Designing a Small Helical Binder for MntR

A tyrosine in a loop between helices marks this site on MntR, a transcriptional regulator from Alphaproteobacteria. The binder is a 74-residue miniprotein with two helices. Every structure and binding effect here is computed, and none is measured.

Target sequence: MPVTDEPQKSTLPEGATEESRADEHRADDTRADDTCRFDRARTARSSEILEDYTELIGDLIAEHGEARVTDIARRLGVTHPTATKALARLKREGLVTSRPYRGVFLTEAGAAMAERVRVRHRLVVDLLLAIGVPEQAAETDAEGMEHYVSETTLEAFRRFLDARKA

Starting binder: SLSESEELRELIRTLEREIRQLEATAAELEERIKRAAASGEGSGTIRRDRSALRYILKEIFVLRRIISRIREQQ

Here is the predicted structure of the unmutated complex.
């Protein structure tokens, strides 16, 4: 198993990783449109890492009452230093707090993000099931694609699923 | 059923519209990268644009895969 900075749950080709995140933190604001689609694409990749860690932390707390760095690293298939680096970033973003000894906890913002990610995951899985994808494939496909589904697309999925229930 | 088929067709139309928008954005970004490379702009700018392009192409791939799955089940 290769040691990577990315969670192993992604099945899509490697996207932007540390390099994309670094690029987003440059002080180069020479673009004419600070809110253009290009900026959104960069932000979305950076958010993928935050989303995966935040969701997992929420899951671990729900399952065990606590989230420890070693368990986070194991579940994501990354090294302890890699997990620690990512958690420091989550802390800077206001998504988690940590105790000096071991524990990682979600802030209100972190819990909100974990909830959004969980809802998105279920929506993508439910869409795939509704169009005939078997359950195991639907879960796997959702993990590989959910980060690349826009809010516009999610709303279309929701409307489709709601219409079938009416 | 006919109602279900109508719902699937509407979903496909929505996804195809999104794909067209993403393709237009990708084309603009490709032109930016070409011009930046030709003019000798800094590698940081080109790298950021290439990362954005890869992300957009993944979005397009995901939407096309979903459309394909829908059509396989028709």
């Amino acid at each position: 198993m290769p040691v990577t900075d990315e969670p192993q749950k992604s099945t899509l080709p490697e996207g932007a990783t540390e390099e994309s995140r670094a690029d987003e933190h440059r002080a180069d604001d020479t673009r004419a449109d600070d809110t253009c689609r290009f900026d959104r694409a960069r932000t979305a990749r950076s958010s993928e890492i935050l989303e995966d860690y935040t969701e997992l932390i929420g899951d671990l707390i729900a399952e065990h009452g606590e989230a420890r760095v070693t368990d986070i690293a194991r579940r994501l298939g990354v090294t302890h230093p890699t997990a620690t680096k990512a958690l420091a970033r989550l802390k800077r973003e206001g998504l988690v707090t940590s105790r000096p000894y071991r524990g990682v906890f979600l802030t209100e913002a972190g819990a909100a993000m974990a909830e959004r990610v969980r809802v998105r995951h279920r929506l993508v899985v439910d869409l795939l099931l509704a169009i005939g994808v078997p359950e195991q494939a639907a879960e796997t496909d959702a993990e590989g694609m959910e980060h690349y589904v826009s809010e516009t697309t999610l709303e279309a999925f929701r409307r489709f699923l709601d219409a079938r229930k009416a | 059923s006919l109602s279900e088929s109508e719902e699937l067709r509407e979903l496909i139309r929505t996804l195809e519209r999104e794909i067209r928008q993403l393709e237009a954005t990708a084309a603009e970004l490709e032109e930016r990268i070409k011009r930046a490379a030709a003019s000798g702009e800094g590698s940081g700018t080109i790298r950021r644009d290439r990362s954005a392009l890869r992300y957009i192409l993944k979005e397009i791939f995901v939407l096309r895969r979903i459309i394909s799955r829908i059509r396989e089940q028709q």

Each variant is made from the incumbent, the best design so far, and compared with it. Changed residues belong to the binder, and the partners they touch belong to MntR.

1. Arg48 rests against the like-charged Arg42, and Glu59 packs on Tyr148. Do Arg48→Glu and Glu59→Asp leave binding intact? Prediction: No, they impair it severely. Glu48 only grazes His25, while Asp59 leaves Tyr148 for a salt bridge with Arg45. The binder's Tyr55 also loses its hydrogen bond to the His147 backbone. Weaker contact with this loop may outweigh any relief of charge repulsion.

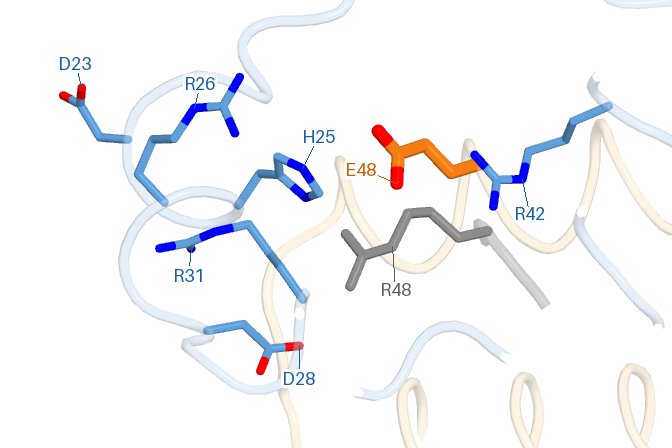
Arg48→Glu near MntR's His25, Arg26 and Arg42, with the old side chain gray, the new one orange and target residues blue. In every panel, a dashed line is a polar contact in that particular model; some don't hold up in repeat predictions, and the text doesn't count them.

2. Glu4 forms a salt bridge with Arg164, and Arg54 has no steady partner. How would you describe the impact of Glu4→Gln and Arg54→Glu? Prediction: Negligible, most likely. Gln4 merely brushes Arg164, as Glu54 does Arg45. The salt bridge at the binder's tip seems dispensable.

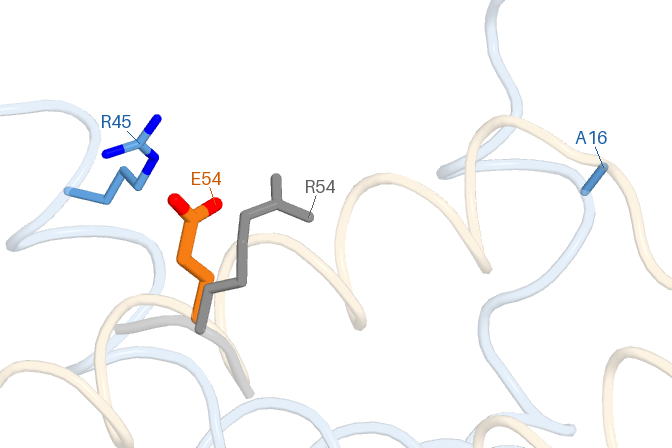
Arg54→Glu with MntR's Ala16 and Arg45.

3. Leu15 lightly touches Thr153 and Phe157, and Arg32 packs on Phe38. Are Leu15→Trp and Arg32→Gln favourable or unfavourable for binding? Prediction: Strongly unfavourable. Gln32 keeps Phe38 and Trp15 packs on Phe157, but the binder shifts, its Leu11 losing Phe157 and its Leu63 losing Thr153. The bulky tryptophan may crowd its neighbours out.

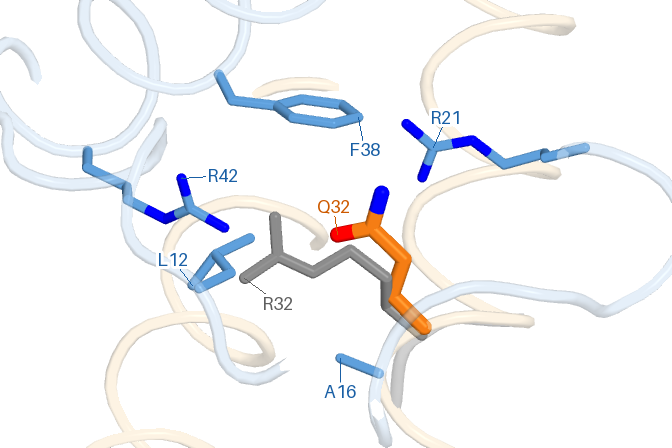
Arg32→Gln near MntR's Phe38 and Arg42, with the old binder laid onto the new pose.

4. Phe61 makes no steady contact, while Arg69 packs on Val133 and pairs with Asp141. Claim: the variant with Phe61→Gln and Arg69→Ala binds better. Agree or disagree? Prediction: Disagree; it is about equal. Gln61 stays free and Ala69 just reaches Ile131. New contacts in the shifted pose, including the binder's Asp49 pairing with Arg42, may offset the lost salt bridge.

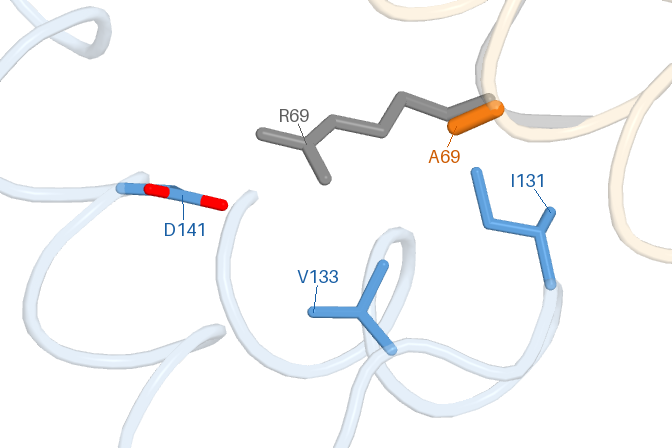
Arg69→Ala with MntR's Ile131, Val133 and Asp141.

5. Arg32 lies on Phe38, and Tyr55 packs on Ala41, Ala44, Arg45 and Tyr148 while hydrogen bonding to the His147 backbone. True or false: Arg32→Tyr with Tyr55→Ser would favor binding? Prediction: False; they would disfavor it. Tyr32 covers Thr35 and Phe38, but Ser55 hardly reaches the old packing partners. Serine is probably too small to replace a ring that bridges a target helix and loop.

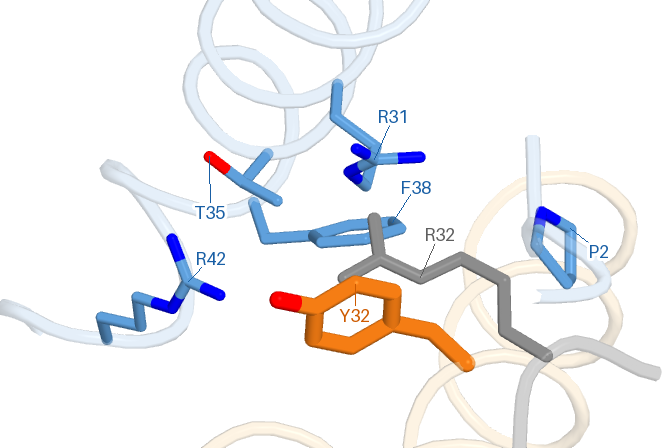
Arg32→Tyr near MntR's Thr35, Phe38 and Arg42.

6. Glu28 skims Phe38, and Glu59 packs on Tyr148. Does binding survive Glu28→Met and Glu59→Asp? Prediction: No, it suffers badly. Met28 packs on Asp34, while Asp59 only grazes Tyr148, Val149 and Ser150. Both Asp59 variants fare poorly, suggesting that aspartate is too short here, though neither isolates it.

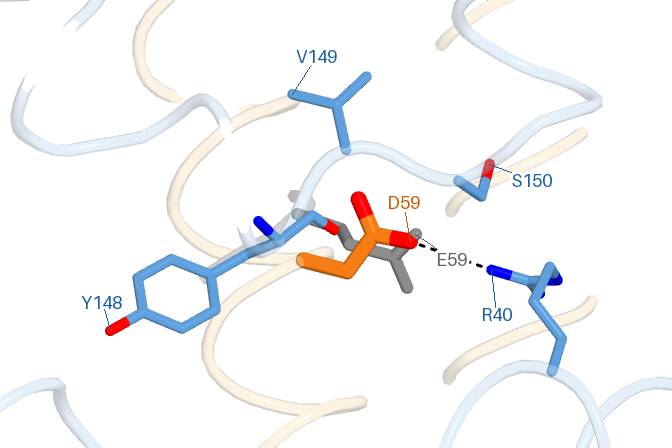
Glu59→Asp with MntR's Arg40, Tyr148, Val149 and Ser150.

7. Neither Leu22 nor Glu31 touches the target steadily. What impact do Leu22→Ala and Glu31→Arg have? Prediction: Positive, most likely, and this variant becomes the incumbent. Arg31 remains without a partner, but Ala22 packs on Arg37. In the shifted pose, the binder's Glu18 gains a salt bridge with Arg37 and packs on Thr152. The smaller alanine may make room for that arginine, although the two changes cannot be credited separately.

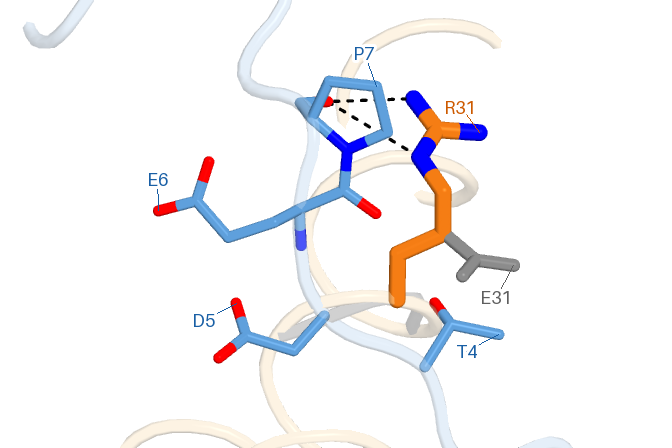
Glu31→Arg with MntR's Thr4, Asp5, Glu6 and Pro7, the old binder laid onto the new pose.

8. Ala52 packs on Ala41 and Arg42, and Arg54 is unengaged. Are Ala52→Ser and Arg54→Tyr favourable or unfavourable? Prediction: Neither; they look neutral. Ser52 keeps only Ala41, while Tyr54 reaches the target's Leu12 and Glu18. The binder's Tyr55 regains Arg45 but loses its bond to His147, so gains and losses may cancel.

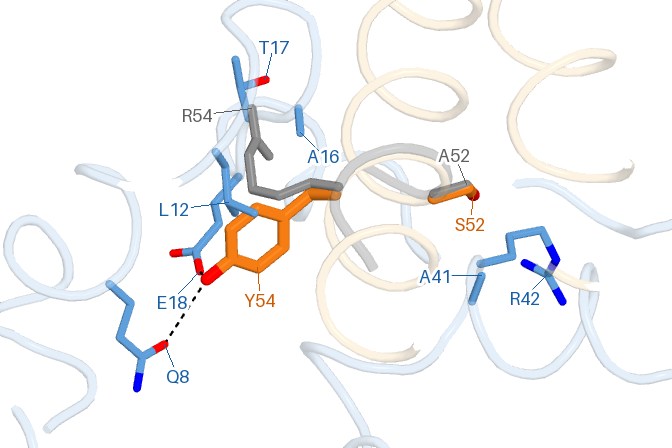
Ala52→Ser and Arg54→Tyr near MntR's Leu12, Glu18, Ala41 and Arg42, with the old binder laid onto the new pose.

9. Arg48 sits near the positive Arg42, and Arg54 has no steady partner. Claim: Arg48→Tyr with Arg54→Lys makes a better binder. Agree or disagree? Prediction: Disagree; the two designs are about level. Tyr48 brushes Arg42 and Lys54 stays free. The repulsion that is removed was presumably mild.

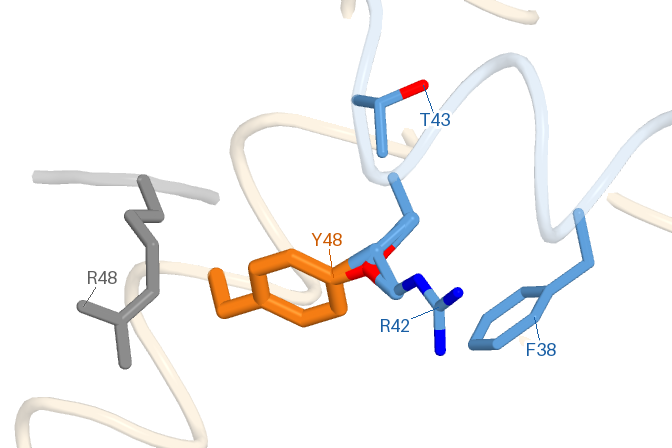
Arg48→Tyr with MntR's Phe38, Arg42 and Thr43.

10. Ala26 has no steady contact, and Leu29 packs on Phe38. True or false: Ala26→Gly with Leu29→Met would favor binding? Prediction: False; binding would be essentially unaffected. Gly26 gains no partner, and Met29 still covers Phe38, which appears to accept either hydrophobic side chain.

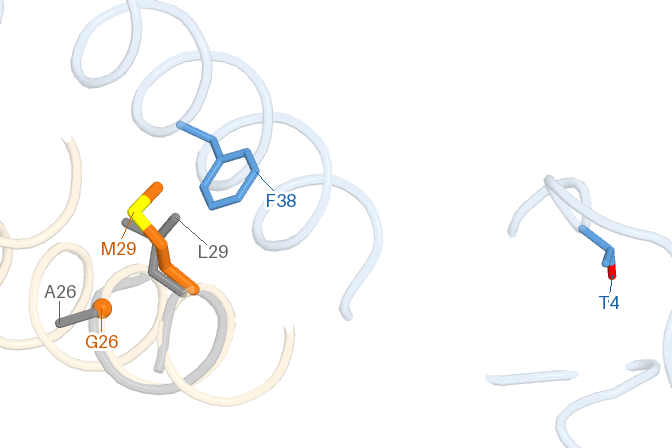
Leu29→Met and Ala26→Gly with MntR's Thr4 and Phe38.

11. Glu7 packs on Phe160 and Ala163, while Glu18 pairs with Arg37, hydrogen bonds to Ser150 and packs on Thr152. Do Glu7→Thr and Glu18→Asp leave binding intact? Prediction: No, they weaken it sharply. Thr7 keeps both partners, but Asp18 trades its whole network for a hydrogen bond to Thr153. With charge at 18 preserved, lost reach is the likely explanation.

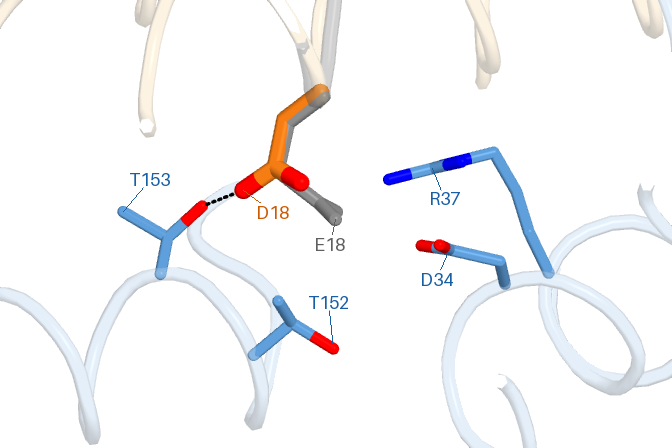
Glu18→Asp with MntR's Asp34, Arg37, Thr152 and Thr153, the old binder laid onto the new pose.

12. Val62 packs on Met145 and Tyr148, and Leu63 grazes Thr153. How would you describe the effect of Val62→Ser and Leu63→Tyr? Prediction: Probably negligible. Ser62 retains only Met145, while Tyr63 packs on Val149 and Thr153 and hydrogen bonds to Ser150 and Thr153. These bonds may simply make up for the lost packing.

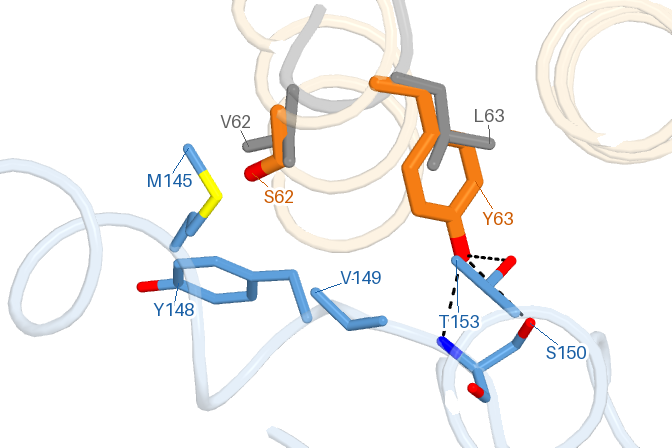
Leu63→Tyr and Val62→Ser with MntR's Met145, Tyr148, Val149, Ser150 and Thr153.

13. Glu18 engages Arg37, Ser150 and Thr152, and Glu59 now also forms a salt bridge with Arg37. Are Glu18→Met and Glu59→Gln favourable or unfavourable? Prediction: Unfavourable. Met18 packs on Thr152 and Thr153, and Gln59 on Tyr148, but both salt bridges vanish. The binder's Leu11 also slips off Ala156 and Phe157. Neutral side chains seem poor substitutes for the acids around Arg37.

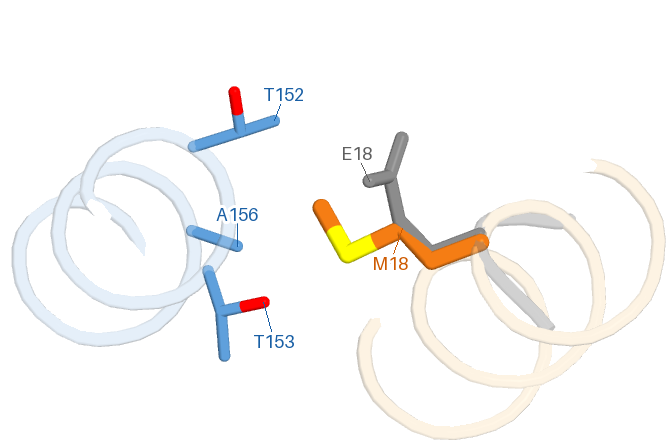
Glu18→Met with MntR's Thr152, Thr153 and Ala156, the old binder laid onto the new pose.

14. Glu7 lies against Phe160 and Ala163, and Ile70 against Ile131. Claim: Glu7→Gln with Ile70→Thr beats the incumbent. Agree or disagree? Prediction: Agree, it binds better and takes over as incumbent. Gln7 adds packing on Arg164 and a hydrogen bond to the Ala163 backbone, plausibly because its amide can donate where glutamate cannot. Thr70 hardly touches Ile131, but the binder's Gln73 bonds to that residue's backbone and its Leu15 settles on Phe157. Either change could drive the gain.

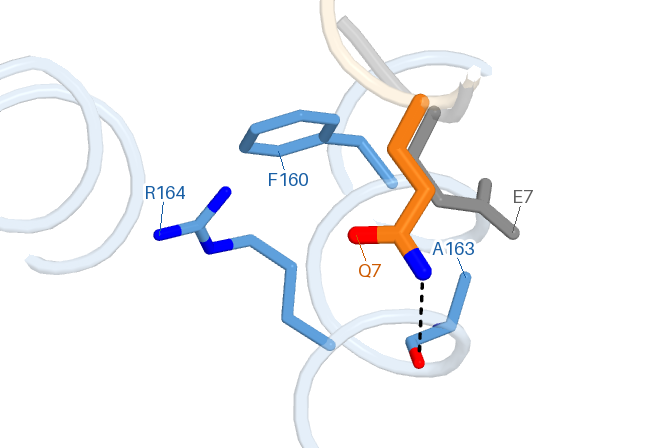
Glu7→Gln with MntR's Phe160, Ala163 and Arg164, the old binder laid onto the new pose.

15. Leu29 covers Phe38, and Ile66 packs on Met145 and Phe157. True or false: Leu29→Phe with Ile66→Thr would favor binding? Prediction: False; they would strongly disfavor it. The binder finds no reliable placement, so new contacts cannot be read. A smaller, polar threonine plausibly suits the hydrophobic Met145 and Phe157 poorly.

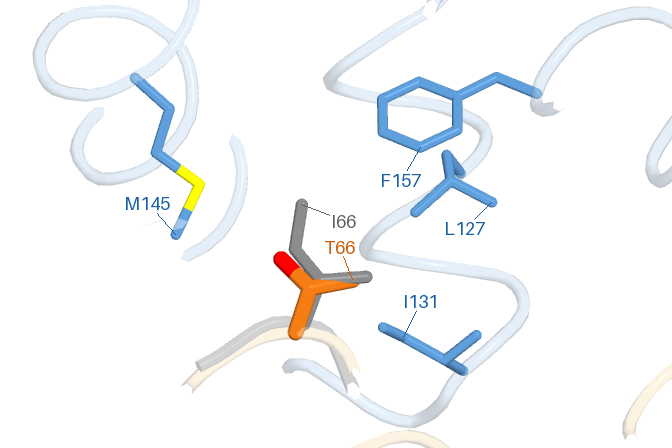
Ile66→Thr with MntR's Leu127, Ile131, Met145 and Phe157, the variant laid onto the earlier design's pose.

16. Neither Gly42, in the binder's loop, nor Arg48 now has a steady partner. Do Gly42→Lys and Arg48→Asn leave binding intact? Prediction: Yes, essentially untouched. Neither replacement engages MntR, which probably explains the tolerance.

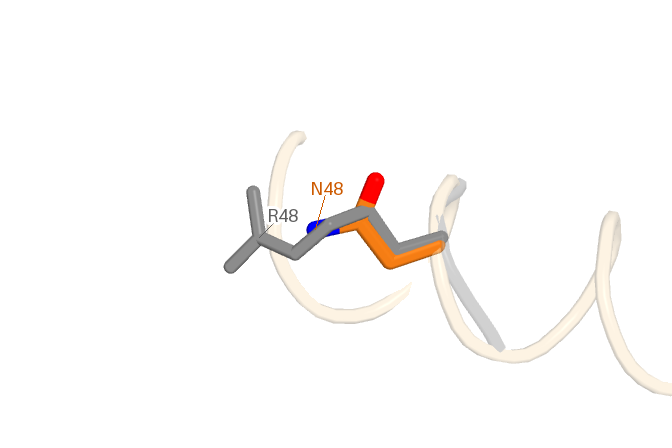
Arg48→Asn, with the old binder laid onto the new pose and no target residue near enough to draw.

17. Leu8 packs on Phe160, and Gln21 skims Asp33, Asp34 and Arg37. What is the impact of Leu8→Gln and Gln21→Glu? Prediction: Very negative, most likely. No dependable arrangement of the complex emerges. Gln8 may spoil a hydrophobic contact, Glu21 may repel the two aspartates, or both may happen.

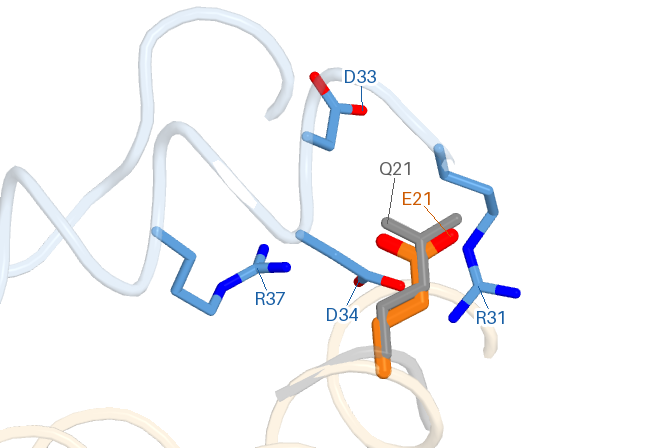
Gln21→Glu near MntR's Asp33, Asp34 and Arg37, with the variant laid onto the earlier design's pose.

18. Thr14 packs on Ala156, and Gln73 both packs on Ile131 and bonds to its backbone. Are Thr14→Ala and Gln73→Leu favourable or unfavourable? Prediction: Neither; they appear neutral. Ala14 brushes Ala156 and Arg159, while Leu73 keeps the packing without the hydrogen bond. Hydrophobic contact may serve equally well at this edge.

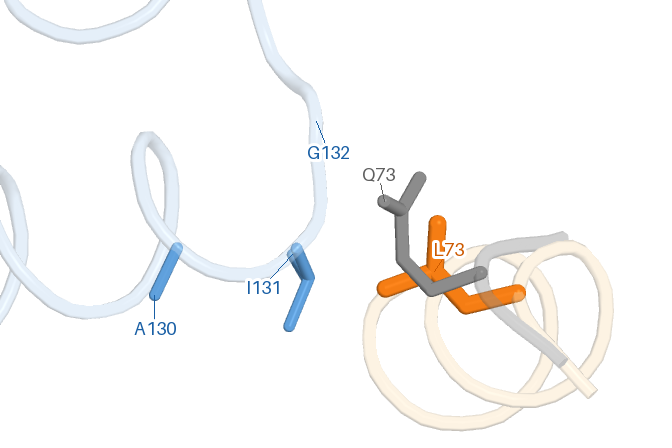
Gln73→Leu with MntR's Ala130, Ile131 and Gly132.

19. Leu29 rests on Phe38, and Val62 on Met145 and Tyr148. Claim: Leu29→Phe with Val62→Tyr binds better. Agree or disagree? Prediction: Disagree; it is about equal. Both rings keep the old partners, Phe29 adding Ala41 and Arg42 and Tyr62 adding Gly144. The contacts do not explain why this brings no gain. Since Phe29 is tolerated here, Thr66 is the likelier cause of the loss in variant 15.

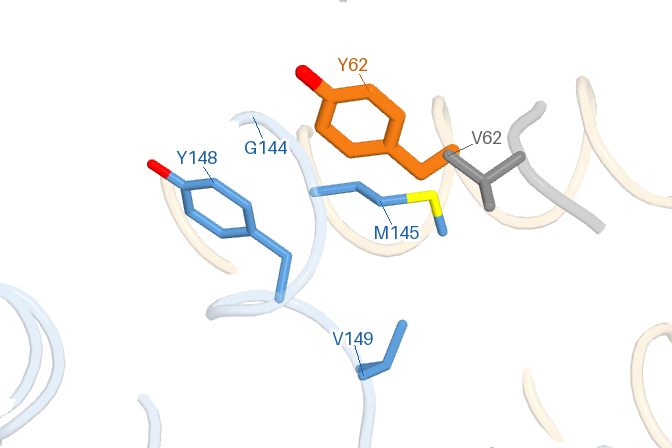
Val62→Tyr with MntR's Gly144, Met145, Tyr148 and Val149.

The best design overall is variant 14, which carries Leu22→Ala, Glu31→Arg, Glu7→Gln and Ile70→Thr. It is predicted to bind better than the start, with a confidently modelled interface.

Final binder: SLSESEQLRELIRTLEREIRQAEATAAELERRIKRAAASGEGSGTIRRDRSALRYILKEIFVLRRIISRTREQQ

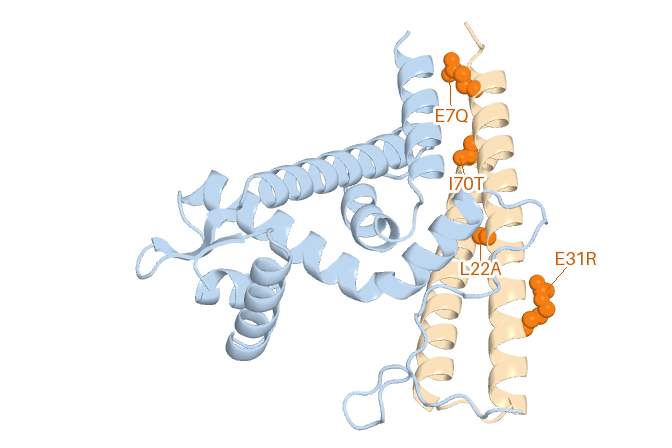
The final complex, with MntR pale blue, the binder pale orange and side chains that differ from the start as orange spheres.

What does MntR want from a binder? Because changes come in pairs, each preference is an inference. The predictions favor hydrophobic side chains at binder positions 8, 11, 15 and 66, against the target's Met145, Phe157 and Phe160, and another at 29, over Phe38. They favor the binder's Tyr55 between Ala41 and Tyr148, and full-length glutamates at 18 and 59 to pair with Arg37. The best design also has a small alanine at 22 and a hydrogen-bonding glutamine at 7. Binder positions 48, 54 and 62 appear more forgiving.

The predictions argue against shortening or neutralizing those two glutamates, shrinking Tyr55, placing tryptophan at 15 or putting polar residues at 8 or 66. They also suggest caution with an acid at binder position 21, beside the target's Asp33 and Asp34.